# Recognition of a ToxN/AbiQ family toxin by a minibinder

The target is a ToxN/AbiQ family toxin of a type III toxin-antitoxin system from Erysipelotrichales.

Target sequence: MVQLGNLYFIKQSFFDLVQDSTLPINKPSDKMGEHGRPSFCAIKIDQGNYYWVIPFSHQVDKYQKVYDKNIRKYGRCDTIEFGYVLGEKKAFLLQNMFPVTEEYFKNVYIDKNTNKPIELSDKLKRNLKSKANKLLSFYYRKGIKLMFTDVEGILQKLNVI

Starting binder sequence: NDFGLSSEDALEAVLAAFEEAEREEKGKDPALAEEARRSAESARERYEESADVESFERFALMLIMSSSLHFRVFDLFLEAARRLKQ

Predicted structure:
């Protein structure tokens, strides 16, 4: 059963289905091994029974530049959040968040030292959910897509709209 | 996905939205009125810049989303945009 607040790997069959080049599945830079990149499970959409997940990257210097540009332009950045995973700083990419249904979730990301799901700080989880909710409110309530992913295309291929 | 506004029309719509939000807040919450005023100034300054690849319409929508009054300002923007598109 998918639990909000955990990091999950996503099945390759999902990425084969949606074929969205904005998704980070083929980026070798994170050294995630053969399992691919995990994503933060942030929000469940009850109508249609699917989830929004936020991928993250180790390329902190790259995304710090994007973050700083957003601060200069808008006074805040709602598309990137920084946080720690296993003691290492990561960039959580709200700009690339994507919807996914339960059958495409693979295993939860386990801390090998504790044999338990990796736990993000409460502050990071709240910030990610807050920023995700803001972007999604513009999408669902106002029809304005500010993320880079092909949201409608993905939702159609998942058969949830 | 977008409104298909020219940069000039998107500027007019976003200025109308933040200027009205400033007026609405002036007698209620001076800090929010000042925030709205500064956002209008930011839109004018950004419109005069020529080097960024981001479309002005996307910039305006991101500026609106970043506002403390984001849903009210967006509704005002939509009203202005509809008038400009006829």
């Amino acid at each position: 059963m998918v639990q909000l607040g955990n990091l999950y790997f996503i099945k390759q069959s999902f990425f084969d289905l949606v074929q969205d080049s904005t998704l980070p599945i083929n980026k070798p830079s994170d050294k995630m091994g053969e399992h691919g990149r995990p994503s933060f499970c942030a929000i469940k959409i009850d109508q249609g029974n699917y989830y929004w997940v936020i991928p993250f990257s180790h390329q902190v210097d790259k995304y710090q530049k994007v973050y700083d540009k957003n601060i200069r332009k808008y006074g805040r950045c709602d598309t990137i959040e920084f946080g720690y995973v296993l003691g290492e700083k990561k960039a959580f990419l709200l700009q690339n968040m994507f919807p996914v249904t339960e059958e495409y979730f693979k295993n939860v990301y386990i801390d090998k030292n504790t044999n338990k799901p990796i736990e993000l700080s409460d502050k990071l989880k709240r910030n990610l959910k807050s920023k995700a909710n803001k972007l999604l409110s513009f999408y669902y309530r106002k029809g304005i897509k500010l993320m880079f992913t092909d949201v409608e295309g993905i939702l159609q291929k998942l058969n949830v709209i | 996905n977008d409104f298909g506004l020219s940069s000039e029309d998107a500027l007019e719509a976003v200025l109308a939205a933040f200027e009205e939000a400033e007026r609405e807040e002036k007698g209620k919450d001076p800090a929010l009125a000042e925030e709205a005023r500064r956002s209008a100034e930011s839109a004018r300054e950004r419109y005069e810049e020529s080097a960024d690849v981001e479309s002005f319409e996307r910039f305006a929508l991101m500026l609106i989303m970043s506002s403390s009054l984001h849903f009210r300002v967006f509704d005002l923007f939509l009203e202005a945009a509809r008038r400009l598109k006829q």

All structures and changes in binding described here come from computation, and none has been measured.

## The binder's third helix and N-terminal loop

The first variant changes binder Met62 to Trp. The methionine sits in helix 3 and rests against Tyr74 and Leu146 of the target. Computed binding goes down sharply, so the starting design remains the incumbent, the best design so far and the parent of the next variant. The tryptophan variant cannot be placed reliably on the target, probably because a rigid indole is too bulky for the space the methionine fills.

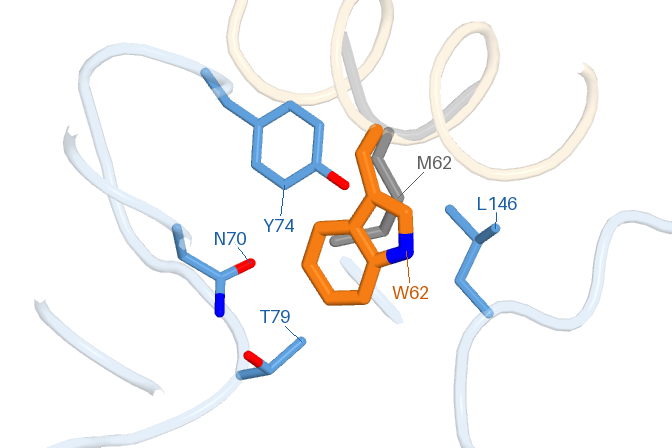
Binder Met62 to Trp is laid onto the incumbent's pose, with the old side chain in gray, the new one in orange, and target Asn70, Tyr74, Thr79 and Leu146 in blue. Here and below, any dashes link polar atoms that lie close in one sampled model; the text counts only contacts that most of the models share.

Binder Met62 to Gln puts a side chain of similar length at the same contact with target Tyr74 and Leu146. Predicted affinity falls steeply, and the binding arrangement is uncertain. Matching the size seems insufficient: a polar amide gives up favorable contacts with water when buried between an aromatic ring and a leucine.

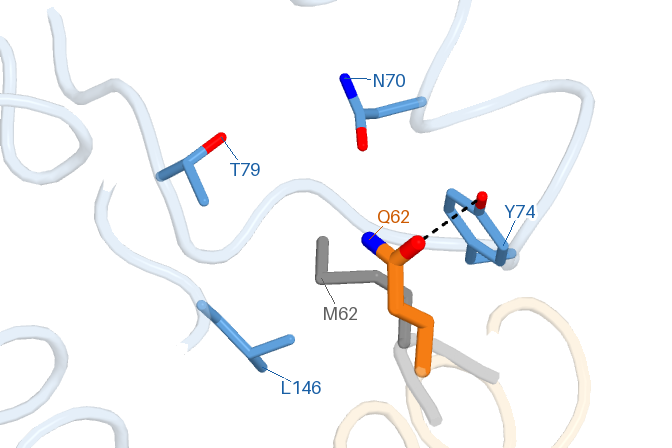
Binder Met62 to Gln is shown with target Asn70, Tyr74, Thr79 and Leu146.

In the binder's N-terminal loop, Asp2 to Arg reverses the charge of a residue that has no lasting contact with the target. Predicted binding is improved, and this variant becomes the incumbent. The arginine has no steady partner in this model either, so contacts do not explain the gain. Removing the aspartate may matter more than adding the arginine.

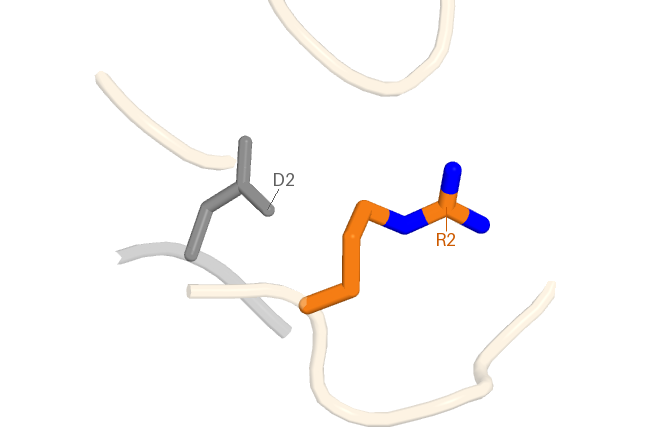
Binder Asp2 to Arg is shown, with no target residue near enough to draw.

Binder Met65 to Gln alters a helix 3 residue that nestles among target Lys134, Leu135, Phe138 and Leu146, while its backbone hydrogen-bonds to Lys134. The substitution is strongly disfavored by the calculation, which finds no dependable complex. Glutamine could offer the same backbone bond, so the likely fault is a polar side chain in a largely hydrophobic pocket.

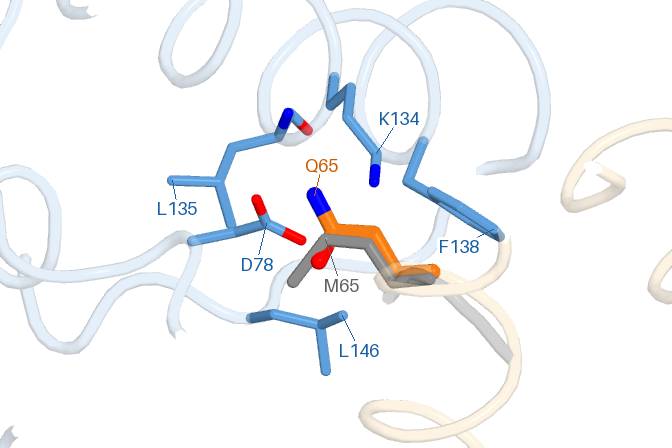
Binder Met65 to Gln is laid onto the incumbent's pose among target Asp78, Lys134, Leu135, Phe138 and Leu146.

Binder Leu63 to Trp enlarges another helix 3 residue, one that leans on target Tyr74. The modelled interaction gets weaker. Tryptophan still touches Tyr74 but gains no other partner, which suggests that its extra bulk is awkward to accommodate and brings nothing in return.

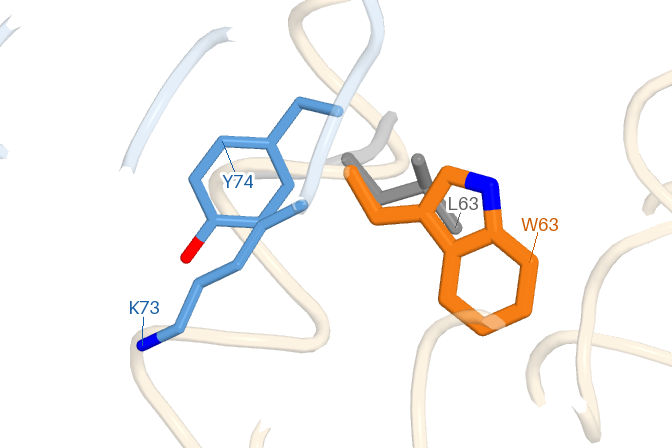
Binder Leu63 to Trp appears beside target Lys73 and Tyr74.

The next variant changes binder Arg58 to Ile. From helix 3, the arginine hydrogen-bonds to the backbone of target Leu146 and lies against Phe148. Predicted binding is greatly reduced. Isoleucine keeps no regular contact with the target, presumably because it is too short to reach the ring and has no side-chain donor for the backbone.

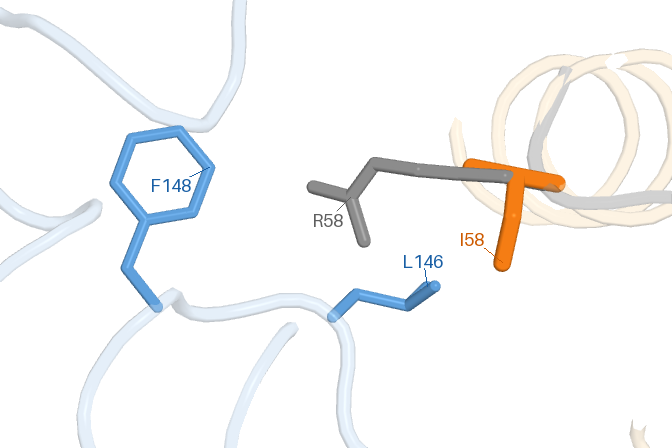
Binder Arg58 to Ile is shown with target Leu146 and Phe148.

Binder Met62 to Phe offers a hydrophobic ring where the methionine meets target Tyr74 and Leu146. Computed binding goes down by a wide margin. The phenylalanine retains both neighbors and also touches target Thr79, so lost contacts are not the explanation. A flat, rigid ring probably fits this space less comfortably than a chain that can bend.

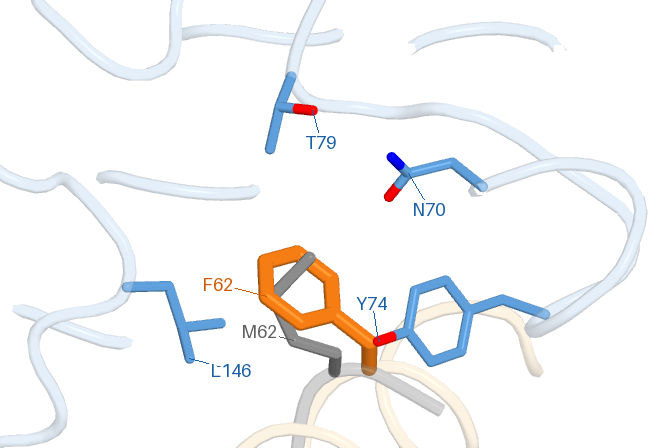
Binder Met62 to Phe is drawn among target Asn70, Tyr74, Thr79 and Leu146.

One helical turn away, binder Phe59 to Ile replaces a ring that rests on target Tyr74 in the incumbent. Predicted affinity falls sharply. Isoleucine only grazes the tyrosine, and binder His70 loses its contact with target Lys134. The branched side chain appears to give up packing without supplying any polar interaction in its place.

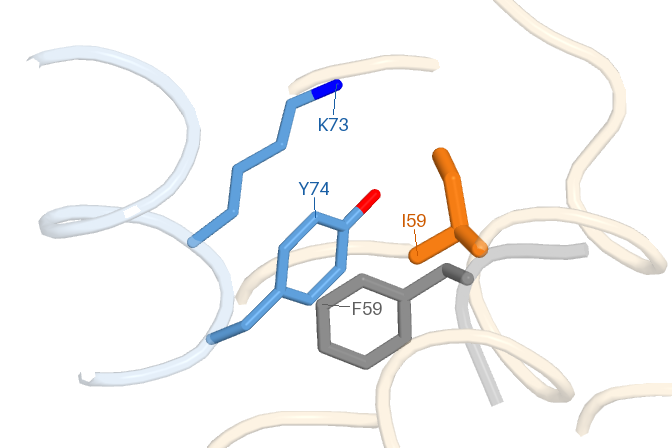
Binder Phe59 to Ile is shown beside target Lys73 and Tyr74.

## The target surface around Phe138

Binder Phe74 to Arg changes a helix 4 residue that lies against target Phe138, Lys142 and Ile144. The modelled interaction gets much weaker, and the binder's position becomes uncertain. The substitution probably costs twice, taking an aromatic ring from a hydrophobic patch and bringing a positive charge close to the target's Lys142.

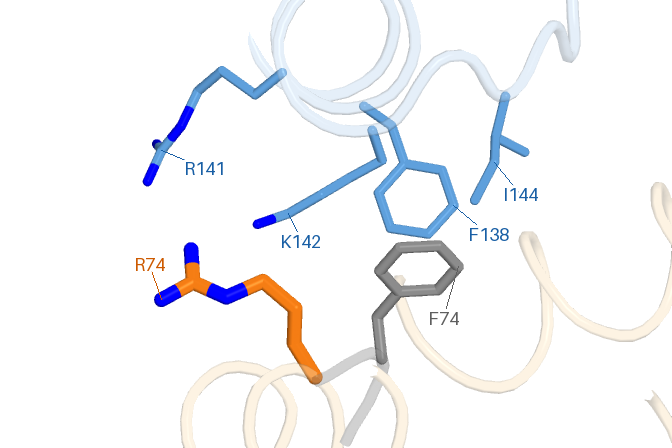
Binder Phe74 to Arg appears with target Phe138, Arg141, Lys142 and Ile144.

Binder Met65 to His introduces an imidazole where the methionine contacts target Lys134, Leu135, Phe138 and Leu146. The calculation strongly disfavors it and yields no trustworthy arrangement of the two proteins. Histidine and glutamine differ in shape but are both polar, which supports the inference that this pocket needs a nonpolar occupant.

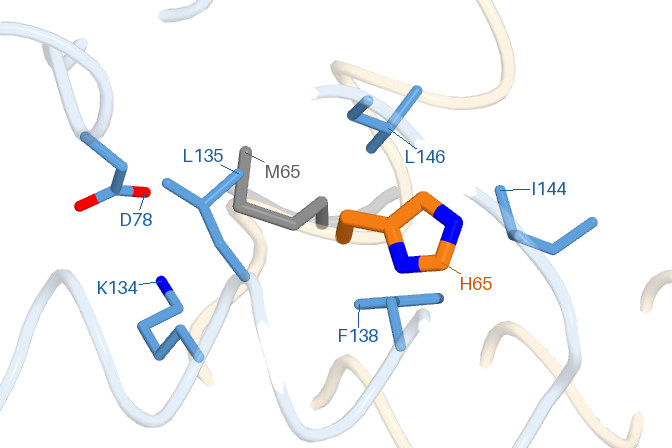
Binder Met65 to His is laid onto the incumbent's pose among target Asp78, Lys134, Leu135, Phe138, Ile144 and Leu146.

## The target's Tyr74 and the loop bearing Ile144

Binder Phe59 to Asp exchanges the ring that touches target Tyr74 for a short acidic side chain. Predicted affinity rises, and the new incumbent carries both Arg2 and Asp59. The aspartate forms a salt bridge with target Lys73 and a hydrogen bond to Tyr74, while still lying against the tyrosine. A carboxylate can pair with both an ammonium group and a phenolic hydroxyl, which likely explains its advantage over phenylalanine and isoleucine.

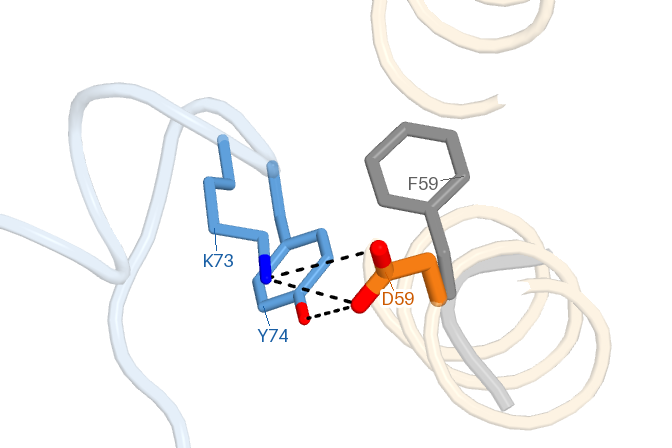
Binder Phe59 to Asp is shown with target Lys73 and Tyr74.

In the binder's N-terminal loop, Phe3 to Gln replaces a residue that only brushes target Ile144 in the incumbent. Computed binding goes down steeply, and no reliable placement emerges. So light a contact does not account for so large a loss. The ring may help hold the binder's own structure together, though that is conjecture.

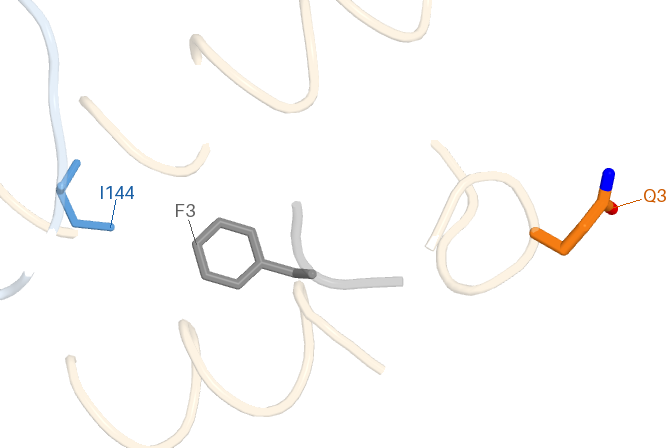
Binder Phe3 to Gln is laid onto the incumbent's pose near target Ile144.

Binder Met62 to Val shortens the side chain that spans target Tyr74 and Leu146 while keeping it nonpolar. Predicted binding is heavily reduced, and the complex is poorly defined. Valine probably cannot reach both partners, and its branching near the backbone suits a helix poorly. Together with tryptophan, glutamine and phenylalanine, it suggests that this site needs length, flexibility and hydrophobicity at once.

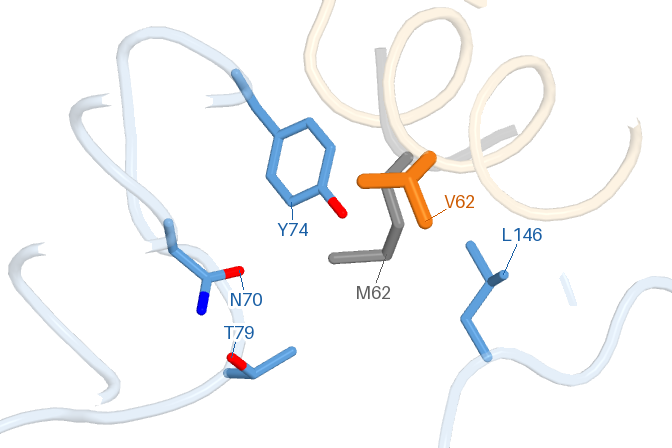
Binder Met62 to Val is laid onto the incumbent's pose with target Asn70, Tyr74, Thr79 and Leu146.

## The binder's fourth helix

Binder Phe71 to Asp removes a ring that lies across target Ser137, Phe138, Arg141 and Lys142. The modelled interaction gets stronger, and Asp71 joins Arg2 and Asp59 in the incumbent. The aspartate forms a salt bridge with target Lys142, while binder Asp75 loses its bridge to that lysine and binder Met65 loses a contact with target Asp78. With target Arg141 and Lys142 close by, complementary charge seems to be worth more here than broad aromatic contact.

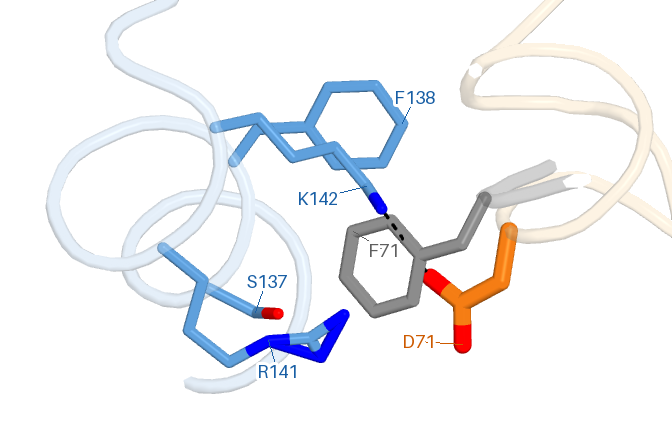
Binder Phe71 to Asp is drawn with target Ser137, Phe138, Arg141 and Lys142.

Near the end of helix 4, binder Leu84 to Ile reshapes a residue with no persistent target contact. Predicted binding is essentially unchanged, and the incumbent keeps its leucine. Isoleucine also stays clear of the target, although a hydrogen bond appears elsewhere, between binder Ser42 and the backbone of target Lys73. A conservative exchange away from the interface probably has little to disturb.

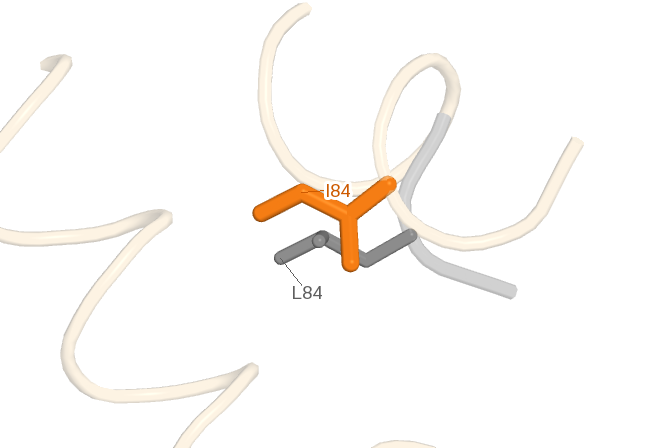
Binder Leu84 to Ile is shown, with no target residue close enough to include.

## Contacts at the target's Gly143 and Lys73

The next substitution is binder Arg2 to Leu. In the present incumbent, the arginine hydrogen-bonds to the backbone of target Gly143 and rests against Ile144. Computed binding stays about level, so Arg2 is retained. Leucine lacks the hydrogen bond and makes only glancing contact with Ile144, implying that neither that bond nor the positive charge contributes much.

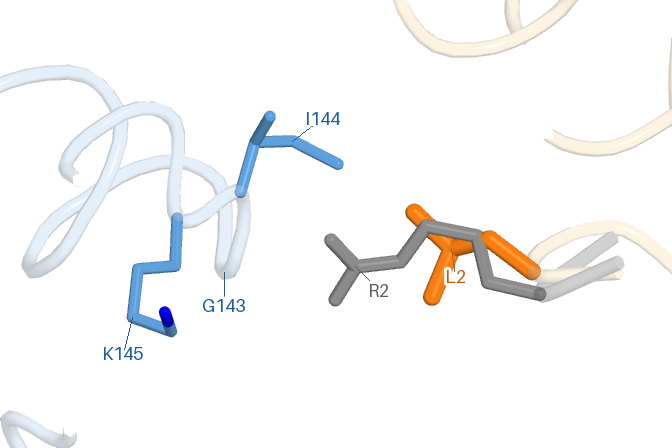
Binder Arg2 to Leu appears near target Gly143, Ile144 and Lys145.

Binder Arg2 to Ile sets a differently branched side chain in place of the arginine that meets target Gly143 and Ile144. Predicted affinity holds roughly steady, and the incumbent stands. The isoleucine sits against target Ile144, as binder Phe3 now does too. Since arginine, leucine and isoleucine fare alike, the earlier gain at this position plausibly comes from losing the aspartate.

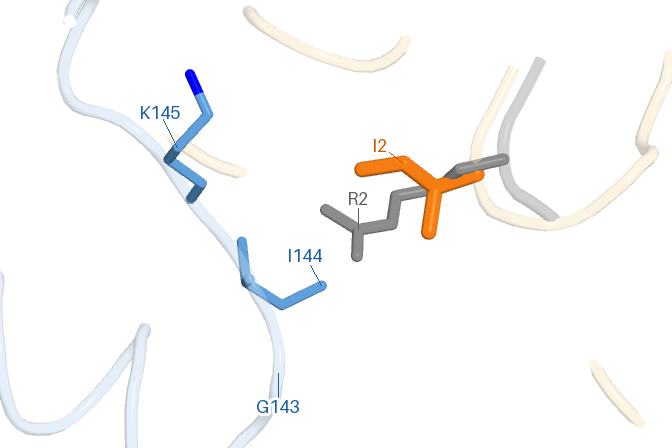
Binder Arg2 to Ile is shown near target Gly143, Ile144 and Lys145.

Binder Asp59 to Val puts a small nonpolar group where the aspartate pairs with target Lys73 and hydrogen-bonds to Tyr74. The modelled interaction gets far weaker. Valine makes neither polar contact and scarcely reaches the tyrosine. Binder Arg46 also loses its hydrogen bond to the backbone of target Lys73. Binder Ser42 gains a bond to that backbone and binder Phe3 settles against target Ile144, but these apparently cannot replace the carboxylate's interactions.

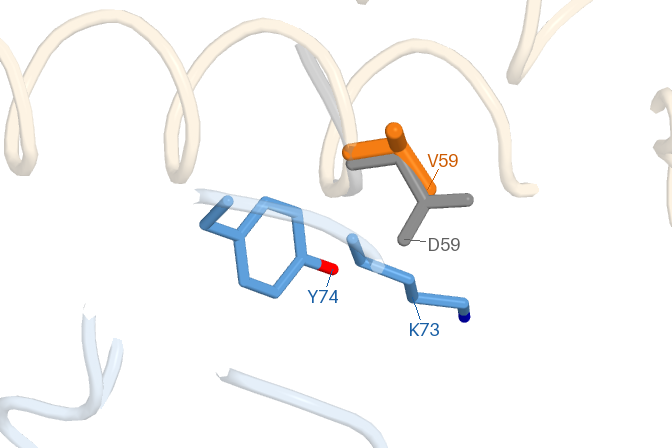
Binder Asp59 to Val is drawn beside target Lys73 and Tyr74.

## The interface as a whole

The best design combines Asp2 to Arg, Phe59 to Asp and Phe71 to Asp. Its predicted binding is greatly improved over the start, and its interface is modelled with confidence.

Final binder sequence: NRFGLSSEDALEAVLAAFEEAEREEKGKDPALAEEARRSAESARERYEESADVESFERDALMLIMSSSLHDRVFDLFLEAARRLKQ

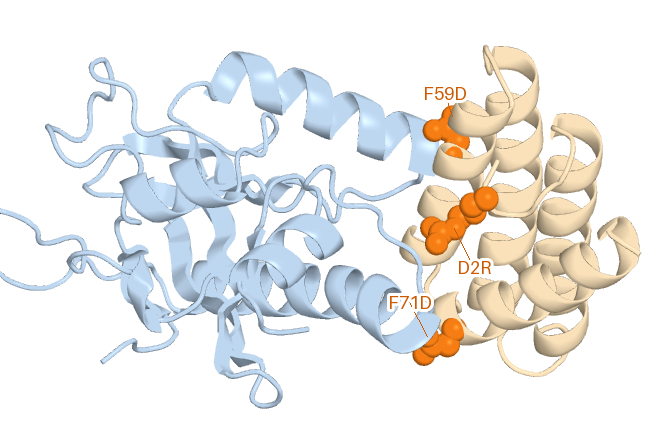
The final complex shows the target in pale blue and the binder in pale orange, with the side chains that differ from the start as orange spheres.

The predictions favor a binder with a closely fitted hydrophobic center. Binder Met62 spans target Tyr74 and Leu146, and aromatic, shorter or polar replacements are all strongly disfavored. Binder Met65, beside target Leu135, Phe138 and Leu146, is preferred to either polar alternative. The binder's Phe74 is better kept aromatic than made cationic next to target Lys142 and Ile144, and its Leu63 is preferred to the bulkier tryptophan.

Around that center, the calculation favors polar side chains with specific partners: binder Asp59 for target Lys73 and Tyr74, binder Asp71 for target Lys142, and the long binder Arg58 for the backbone of target Leu146. In the binder's N-terminal loop, position 2 accepts arginine, leucine or isoleucine and is better without aspartate, while Phe3 is worth keeping despite its slight contact. The main things to avoid, by these predictions, are polarity or rigid bulk at the two methionines, and short, branched hydrophobic residues at binder positions 58 and 59, where the target offers a hydrogen bond or a charge.